# Designing a minibinder against a Fido domain protein

The target is a Fido domain-containing protein, from a family best known for transferring AMP onto other proteins.

Target sequence: MTVFYLTAEEVLTIADHACDDMQVAVRDIGLLESAVARPAASMFGEEAYADLFDKAAALMQSLAVNHPFLDGNKRTAWLSTMVFLRINGIELRPDIDAAEHLIISVATGDVEEIKVIAEGLRRLR

The starting design is a 67-residue minibinder with three helices: MSQYEFYKELYRPGYELYRKGKMDLSSVLRALKEALKDSFDSEDSLEAYIDFIIAEVIAEYILEERQ

This is the structural model for those sequences.
Amino acid sequence: MTVFYLTAEEVLTIADHACDDMQVAVRDIGLLESAVARPAASMFGEEAYADLFDKAAALMQSLAVNHPFLDGNKRTAWLSTMVFLRINGIELRPDIDAAEHLIISVATGDVEEIKVIAEGLRRLR
Amino acid sequence: MSQYEFYKELYRPGYELYRKGKMDLSSVLRALKEALKDSFDSEDSLEAYIDFIIAEVIAEYILEERQ
């Protein structure tokens, strides 16, 4: 199955929503490009994140923790994760409390393991 | 049509105008927030719900553009 990945331009559009029409300020373009590339990363010819939810978790963690933007990184990470899953055919339930707990846990570093983050995303299905 | 789908379809025309440069994003988001404000006890809960709607609409436009 072909996986659809977000581009840096698409994440920048998503970040506009996180900043409520204030101008998006990129702190480090290399971190943005790295975060966007992470879901498709491979090592020695093997995908680092083969499962769709592992890919989503990697994207979310990179945006939330590495802070490519001056502001709105947590909200951009969450929005981008939902968009990534949806363009790949996965719809999440609007479970506000579970979603908030997950993204806060990732952004603070309370949850660091990709598999744990991915399981949290699966529970929102 | 569920309430979620109803508000998604309410948001879509404003998002289309925003993408065309004909409406600012804050105006579109304010209108959606106003329509939903009485359904939520806090601003944080309201914004979290709206983010599900935003993500769905953005994803649909990305898929359409790639076809």
């Amino acid at each position: 199955m072909t996986v659809f990945y977000l581009t840096a331009e698409e994440v920048l559009t998503i970040a506009d929503h996180a900043c409520d029409d204030m101008q998006v300020a990129v702190r480090d373009i290399g971190l943005l490009e790295s975060a966007v590339a992470r879901p498709a990363a491979s090592m020695f010819g093997e995908e680092a994140y083969a499962d769709l939810f592992d890919k989503a978790a990697a994207l979310m963690q990179s945006l939330a923790v590495n802070h490519p933007f001056l502001d709105g990184n947590k909200r951009t990470a969450w929005l981008s994760t939902m968009v990534f899953l949806r363009i790949n055919g996965i719809e999440l339930r609007p479970d506000i409390d579970a979603a908030e707990h997950l993204i806060i846990s990732v952004a603070t570093g309370d949850v660091e393991e990709i598999k744990v983050i991915a399981e949290g995303l699966r529970r929102l299905r | 049509m569920s309430q979620y789908e109803f508000y998604k379809e309410l948001y879509r025309p404003g998002y289309e105008l925003y993408r065309k440069g004909k409406m600012d994003l804050s105006s579109v988001l304010r209108a959606l927030k106003e329509a939903l404000k009485d359904s939520f006890d806090s601003e944080d809960s309201l914004e979290a719900y709206i983010d599900f709607i935003i993500a769905e609409v953005i994803a649909e436009y990305i898929l359409e553009e790639r076809q």

The target's site is a largely helical surface with an adjoining loop. It includes the nonpolar Trp78, Leu79, Met82, Val83, Ile87, Pro94 and Ile96, along with Glu10, His17, Arg75 and Arg86. The binder meets it mainly through helix 3, and all substitutions are in the binder. Every structure and binding change described here is a computational prediction, not an experimental observation.

## Along helix 3

The first trial, D51S + A55Q, is predicted to impair binding relative to the starting design. Binder Asp51 forms a salt bridge with target Arg75 and rests against Leu79, whereas the short, neutral serine only grazes Leu79. Gln55 keeps alanine's contact with target Met82. The lost charge pair is a plausible cause, though the glutamine may contribute.

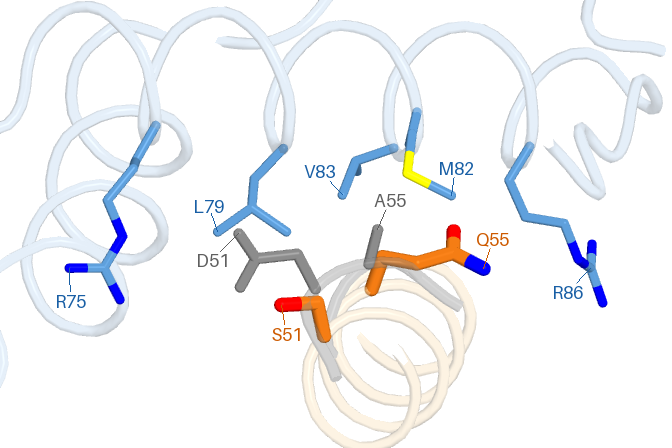
D51S + A55Q near target Arg75, Leu79 and Met82, with old side chains gray, new ones orange and target residues blue. Only one of the repeated predictions is pictured each time, with dashes for its possible hydrogen bonds; the discussion ignores those that don't recur across predictions.

With I54Y + R66E, computed binding goes down. The bulkier Tyr54 stays against target His17 but exchanges Leu79 for Ile14. Binder Arg66 pairs with target Glu10 and hydrogen-bonds to the Tyr5 backbone; glutamate loses both interactions and lies against Phe4. The binder also shifts, losing helix 1 contacts with target Asp16 and His17.

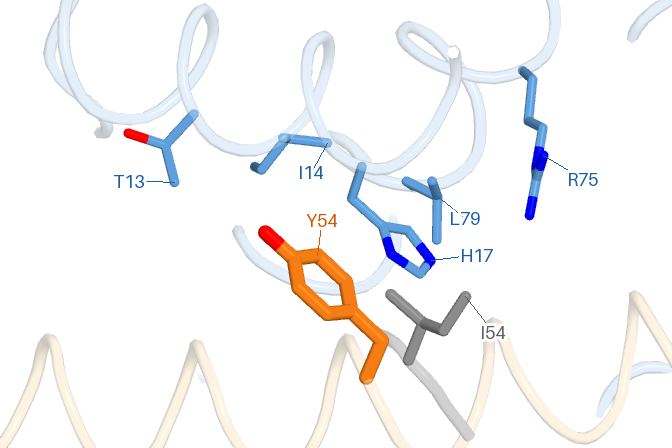
I54Y beside target Ile14, His17 and Leu79.

F52N + R66W also reduces predicted binding. The ring of binder Phe52 nestles among target Trp78, Met82, Leu92, Arg93, Pro94 and Ala99. Asparagine keeps only Met82 and adds a hydrogen bond to Arg86, probably a poor exchange for so much buried surface. Trp66, like the glutamate before it, touches target Phe4 but loses arginine's polar interactions.

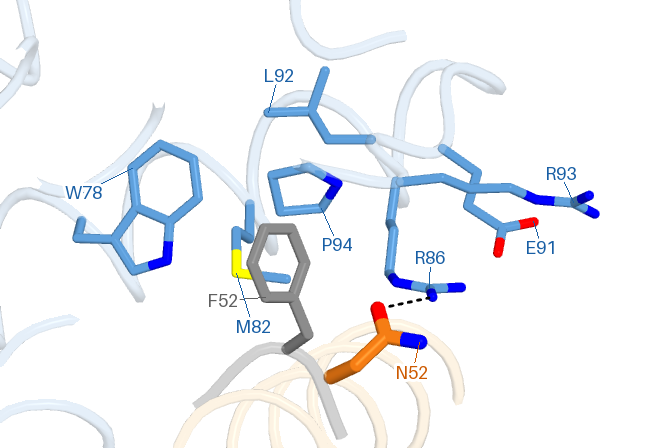
F52N among target Trp78, Met82, Arg86 and Pro94.

## The Ile96 patch and the helical face

S27T + A48M is predicted to improve binding, and both substitutions are carried forward in the current lead. Binder Ala48 reaches only target Ile96, while the longer, flexible methionine also reaches Trp78, Ala99 and Glu100. Position 27, in helix 2, has no persistent target contact before or after. Fuller packing at 48 is therefore the likelier explanation, although it is not tested alone.

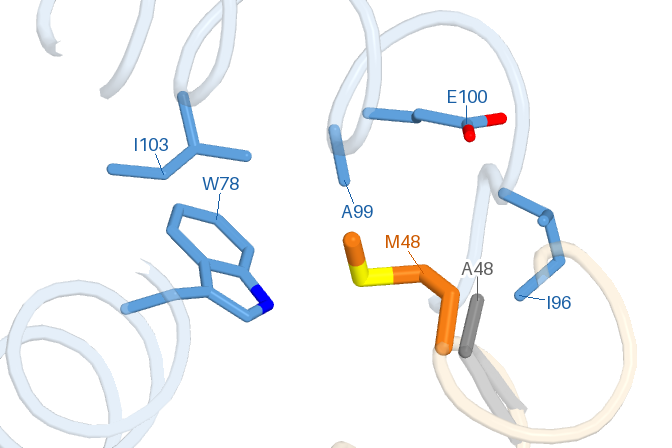
A48M beside target Trp78, Ile96, Ala99 and Glu100.

Predicted binding is essentially unchanged by S45A + I58L, so the current lead stays. Either residue at binder position 45 merely brushes target Ile96. Leu58 gives up target Val83 but retains Ile14 and His17, suggesting some tolerance for a differently branched side chain of the same size.

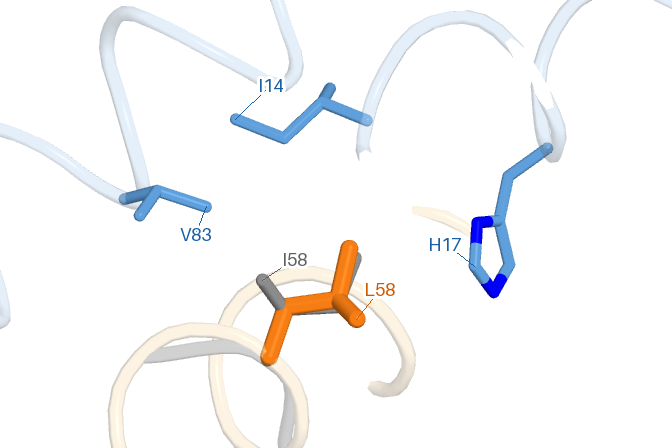
I58L near target Ile14, His17 and Val83.

For E47S + A59L, computed binding falls. In the current lead, binder Glu47 forms a salt bridge with target Arg75, which serine hardly reaches. Ala59 sits against target Val83 and Arg86; leucine trades Val83 for Ile87, and binder Ile58 and Ile62 lose contacts nearby. Crowding at 59, the missing charge, or both could be responsible.

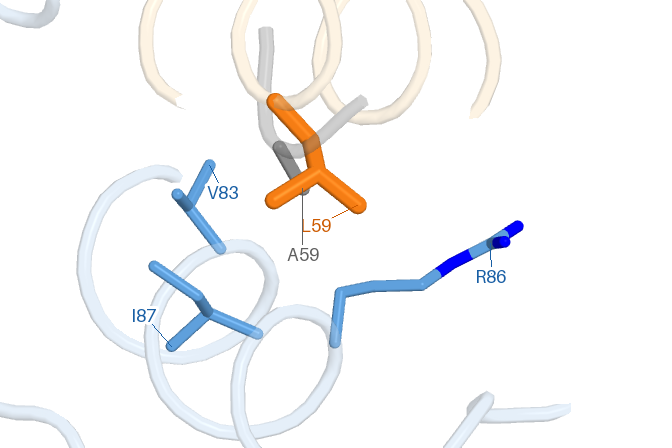
A59L beside target Val83, Arg86 and Ile87.

M48W + Y49D is predicted to impair binding severely. Tryptophan keeps most of methionine's target neighbors but loses Ala99, and Asp49 abandons tyrosine's contact with Ile96. The binder shifts, and its Leu25 leaves target Asp16 and His17. A rigid ring may fit poorly at 48, and a carboxylate is an unlikely partner for a nonpolar patch.

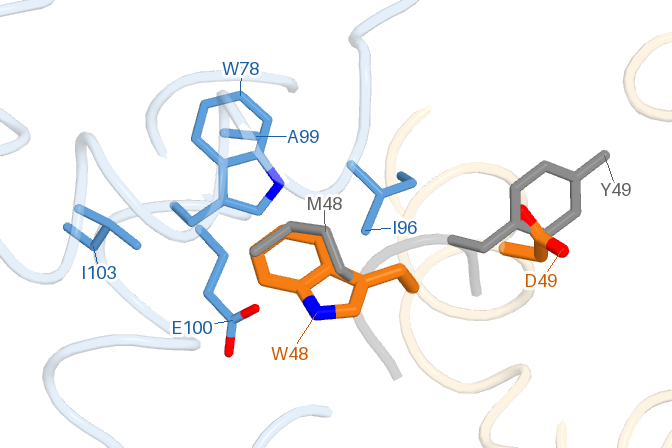
M48W + Y49D near target Trp78, Ile96 and Ala99.

With D44K + D51V, predicted binding drops sharply. Lys44 turns a like-charge encounter with target Glu100 into a salt bridge. Val51, however, loses the bridge to target Arg75 and lies against Trp78 and Leu79, while binder Phe52 loses Trp78 and Ile96. The new charge pair does not seem to compensate for the disturbance around 51.

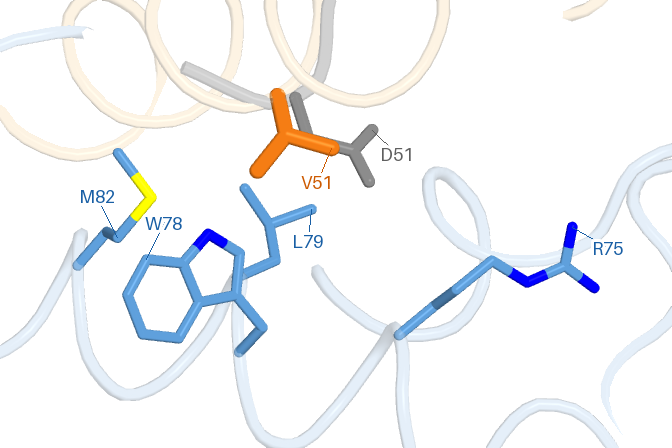
D51V among target Arg75, Trp78 and Leu79.

Y49H + L63P reduces predicted binding. Histidine preserves tyrosine's contact with target Ile96, but proline loses leucine's contact with Ile87, and binder Glu56 packs less against target Arg86. Proline lacks the backbone NH needed for helical hydrogen bonding, so it may distort the end of helix 3.

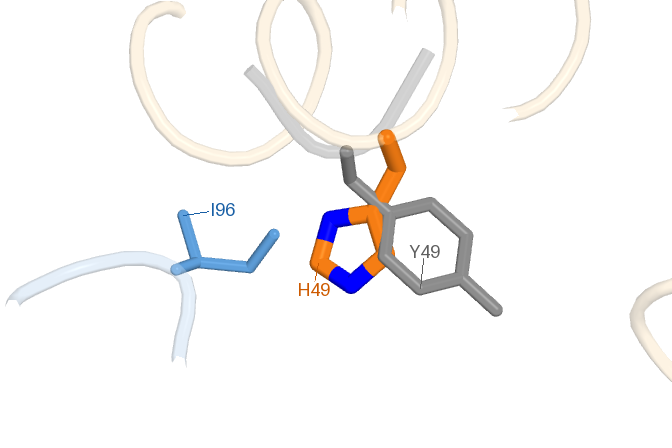
Y49H beside target Ile96.

## Facing Met82 and Arg86

A55L + E56L is predicted to impair binding greatly. The model cannot place this binder reliably, so its new contacts are unknown. In the current lead, Ala55 lies against target Met82 and Glu56 pairs with Arg86. Adding bulk while removing that charge may spoil the fit.

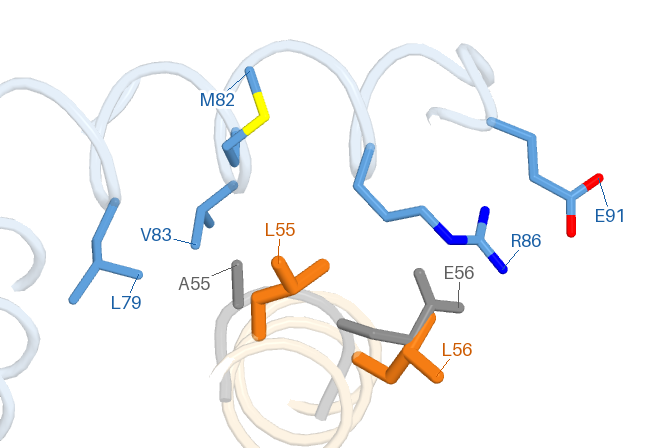
A55L + E56L near target Met82, Arg86 and Glu91.

Computed binding also goes far down with D51V + A55W. Valine again forfeits the salt bridge to target Arg75. Trp55 touches Arg86 as well as Met82, but binder Met48 loses target Ile96. Glutamine, leucine and tryptophan at 55 all accompany losses, which suggests limited room, though each comes with another substitution.

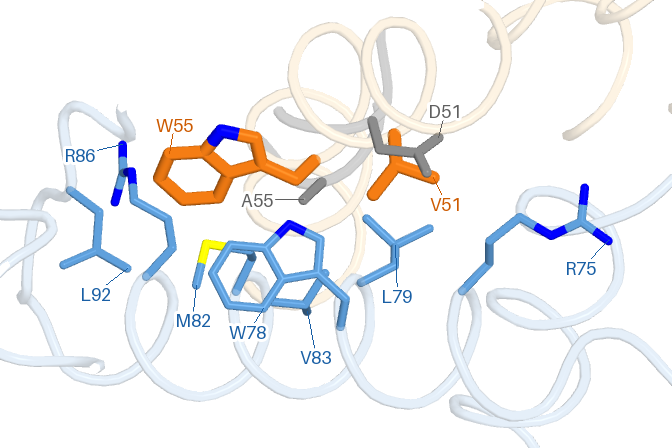
D51V + A55W near target Arg75, Leu79, Met82 and Arg86.

## The flanks of the interface

Y18K + L63I leaves predicted binding about the same and is not retained. Binder Tyr18 only skims target Asp16 and His17; lysine forms a salt bridge with Asp21, with no evident net benefit. Ile63 maintains leucine's contact with target Ile87, as might be expected of a similar nonpolar residue.

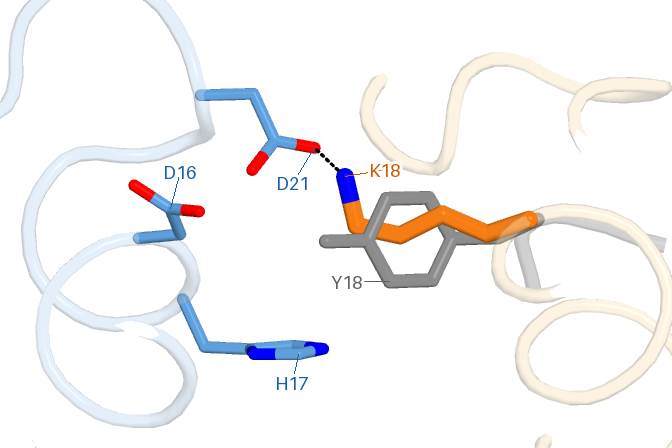
Y18K near target Asp16, His17 and Asp21.

Predicted binding is improved by L29N + K33R, and these helix 2 substitutions join the current lead. Binder Leu29 lies against target His17, which asparagine scarcely touches. Lys33 pairs with target Asp20, whereas Arg33 sits near the like-charged Arg75. These contacts do not explain the gain.

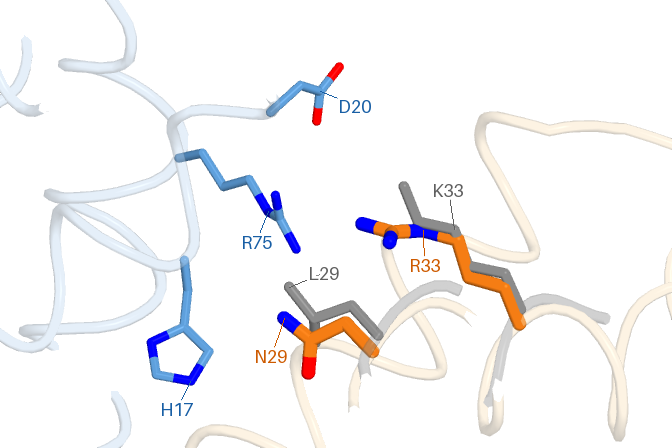
L29N + K33R near target His17, Asp20 and Arg75.

N29L + E47Q is predicted to impair binding. The restored leucine only grazes target His17 and Asp20. Gln47 remains against target Arg75 but, being neutral, cannot form glutamate's salt bridge. This trial alone cannot separate the two effects.

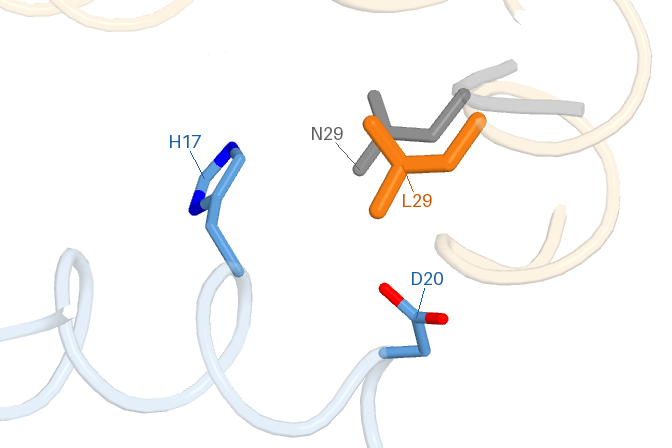
N29L beside target His17 and Asp20.

With S45A + E47Q, predicted binding holds steady, and the current lead is kept. Position 45 still just brushes target Ile96, and Gln47 again touches Arg75 without a salt bridge. That bridge thus appears dispensable, which points toward N29L as the cause of the previous loss and, indirectly, toward a benefit from binder Asn29.

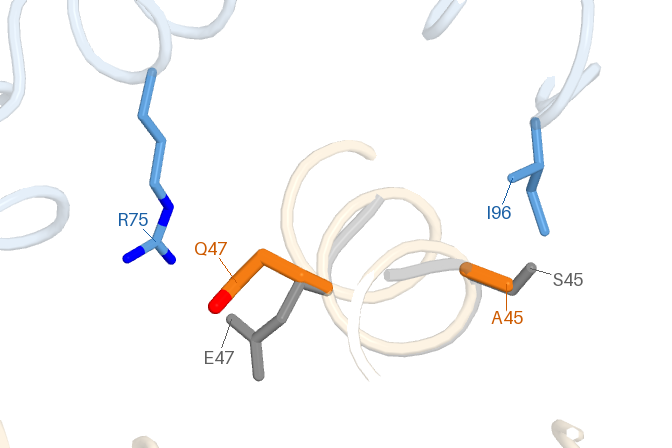
S45A + E47Q near target Arg75 and Ile96.

## The pocket beside Pro94

F52M + E56G greatly reduces predicted binding. Of phenylalanine's target partners, methionine retains only Met82 and Pro94, so nonpolar character alone seems insufficient to fill this pocket. Glycine loses the salt bridge to target Arg86 and may also destabilize helix 3.

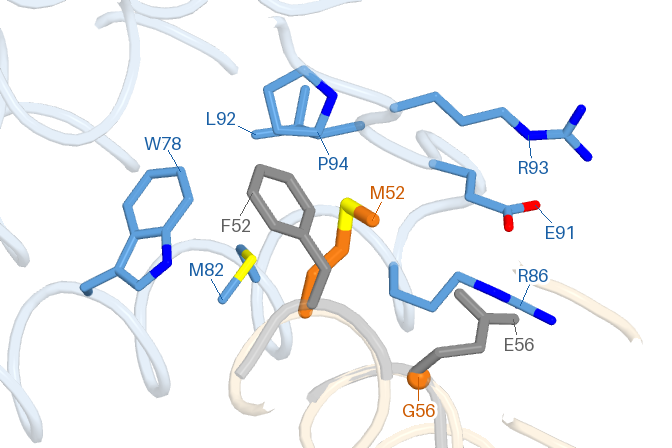
F52M + E56G among target Trp78, Met82, Arg86 and Pro94.

## What the target wants from a binder

The best design carries S27T + L29N + K33R + A48M. Its predicted binding is much improved over the start, and its interface is modelled with confidence.

Final sequence: MSQYEFYKELYRPGYELYRKGKMDLSTVNRALREALKDSFDSEDSLEMYIDFIIAEVIAEYILEERQ

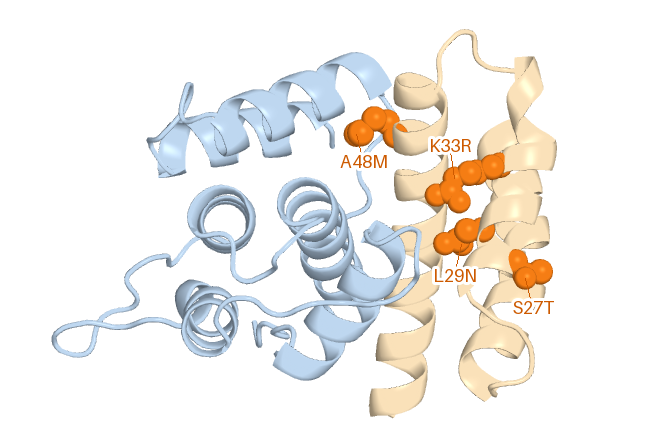
The final complex, with the target pale blue, the binder pale orange and side chains that differ from the start as orange spheres.

Because substitutions come in pairs, individual preferences remain inferences. The predictions favor a nonpolar core on binder helix 3: aromatic Phe52 between target Trp78, Met82 and Pro94, flexible Met48 reaching Trp78 and Ala99, and Tyr49 against Ile96. Aliphatic side chains at binder positions 54, 58, 62 and 63 continue this face, with leucine tolerated at 58 and isoleucine at 63. Alanine appears to suit 55 and 59.

Around that core, the predictions favor binder Asp51, Glu56 and Arg66, paired respectively with target Arg75, Arg86 and Glu10. Charge seems optional at binder position 47, and added salt bridges from 18 or 44 bring no net gain in the pairs tried. On helix 2, Asn29 with Arg33 is favored for reasons the contacts leave unclear. The changes to avoid are losing the ring at 52, adding bulk at 55 or 59, combining tryptophan at 48 with aspartate at 49, breaking the three favored charge pairs, and putting proline or glycine into helix 3.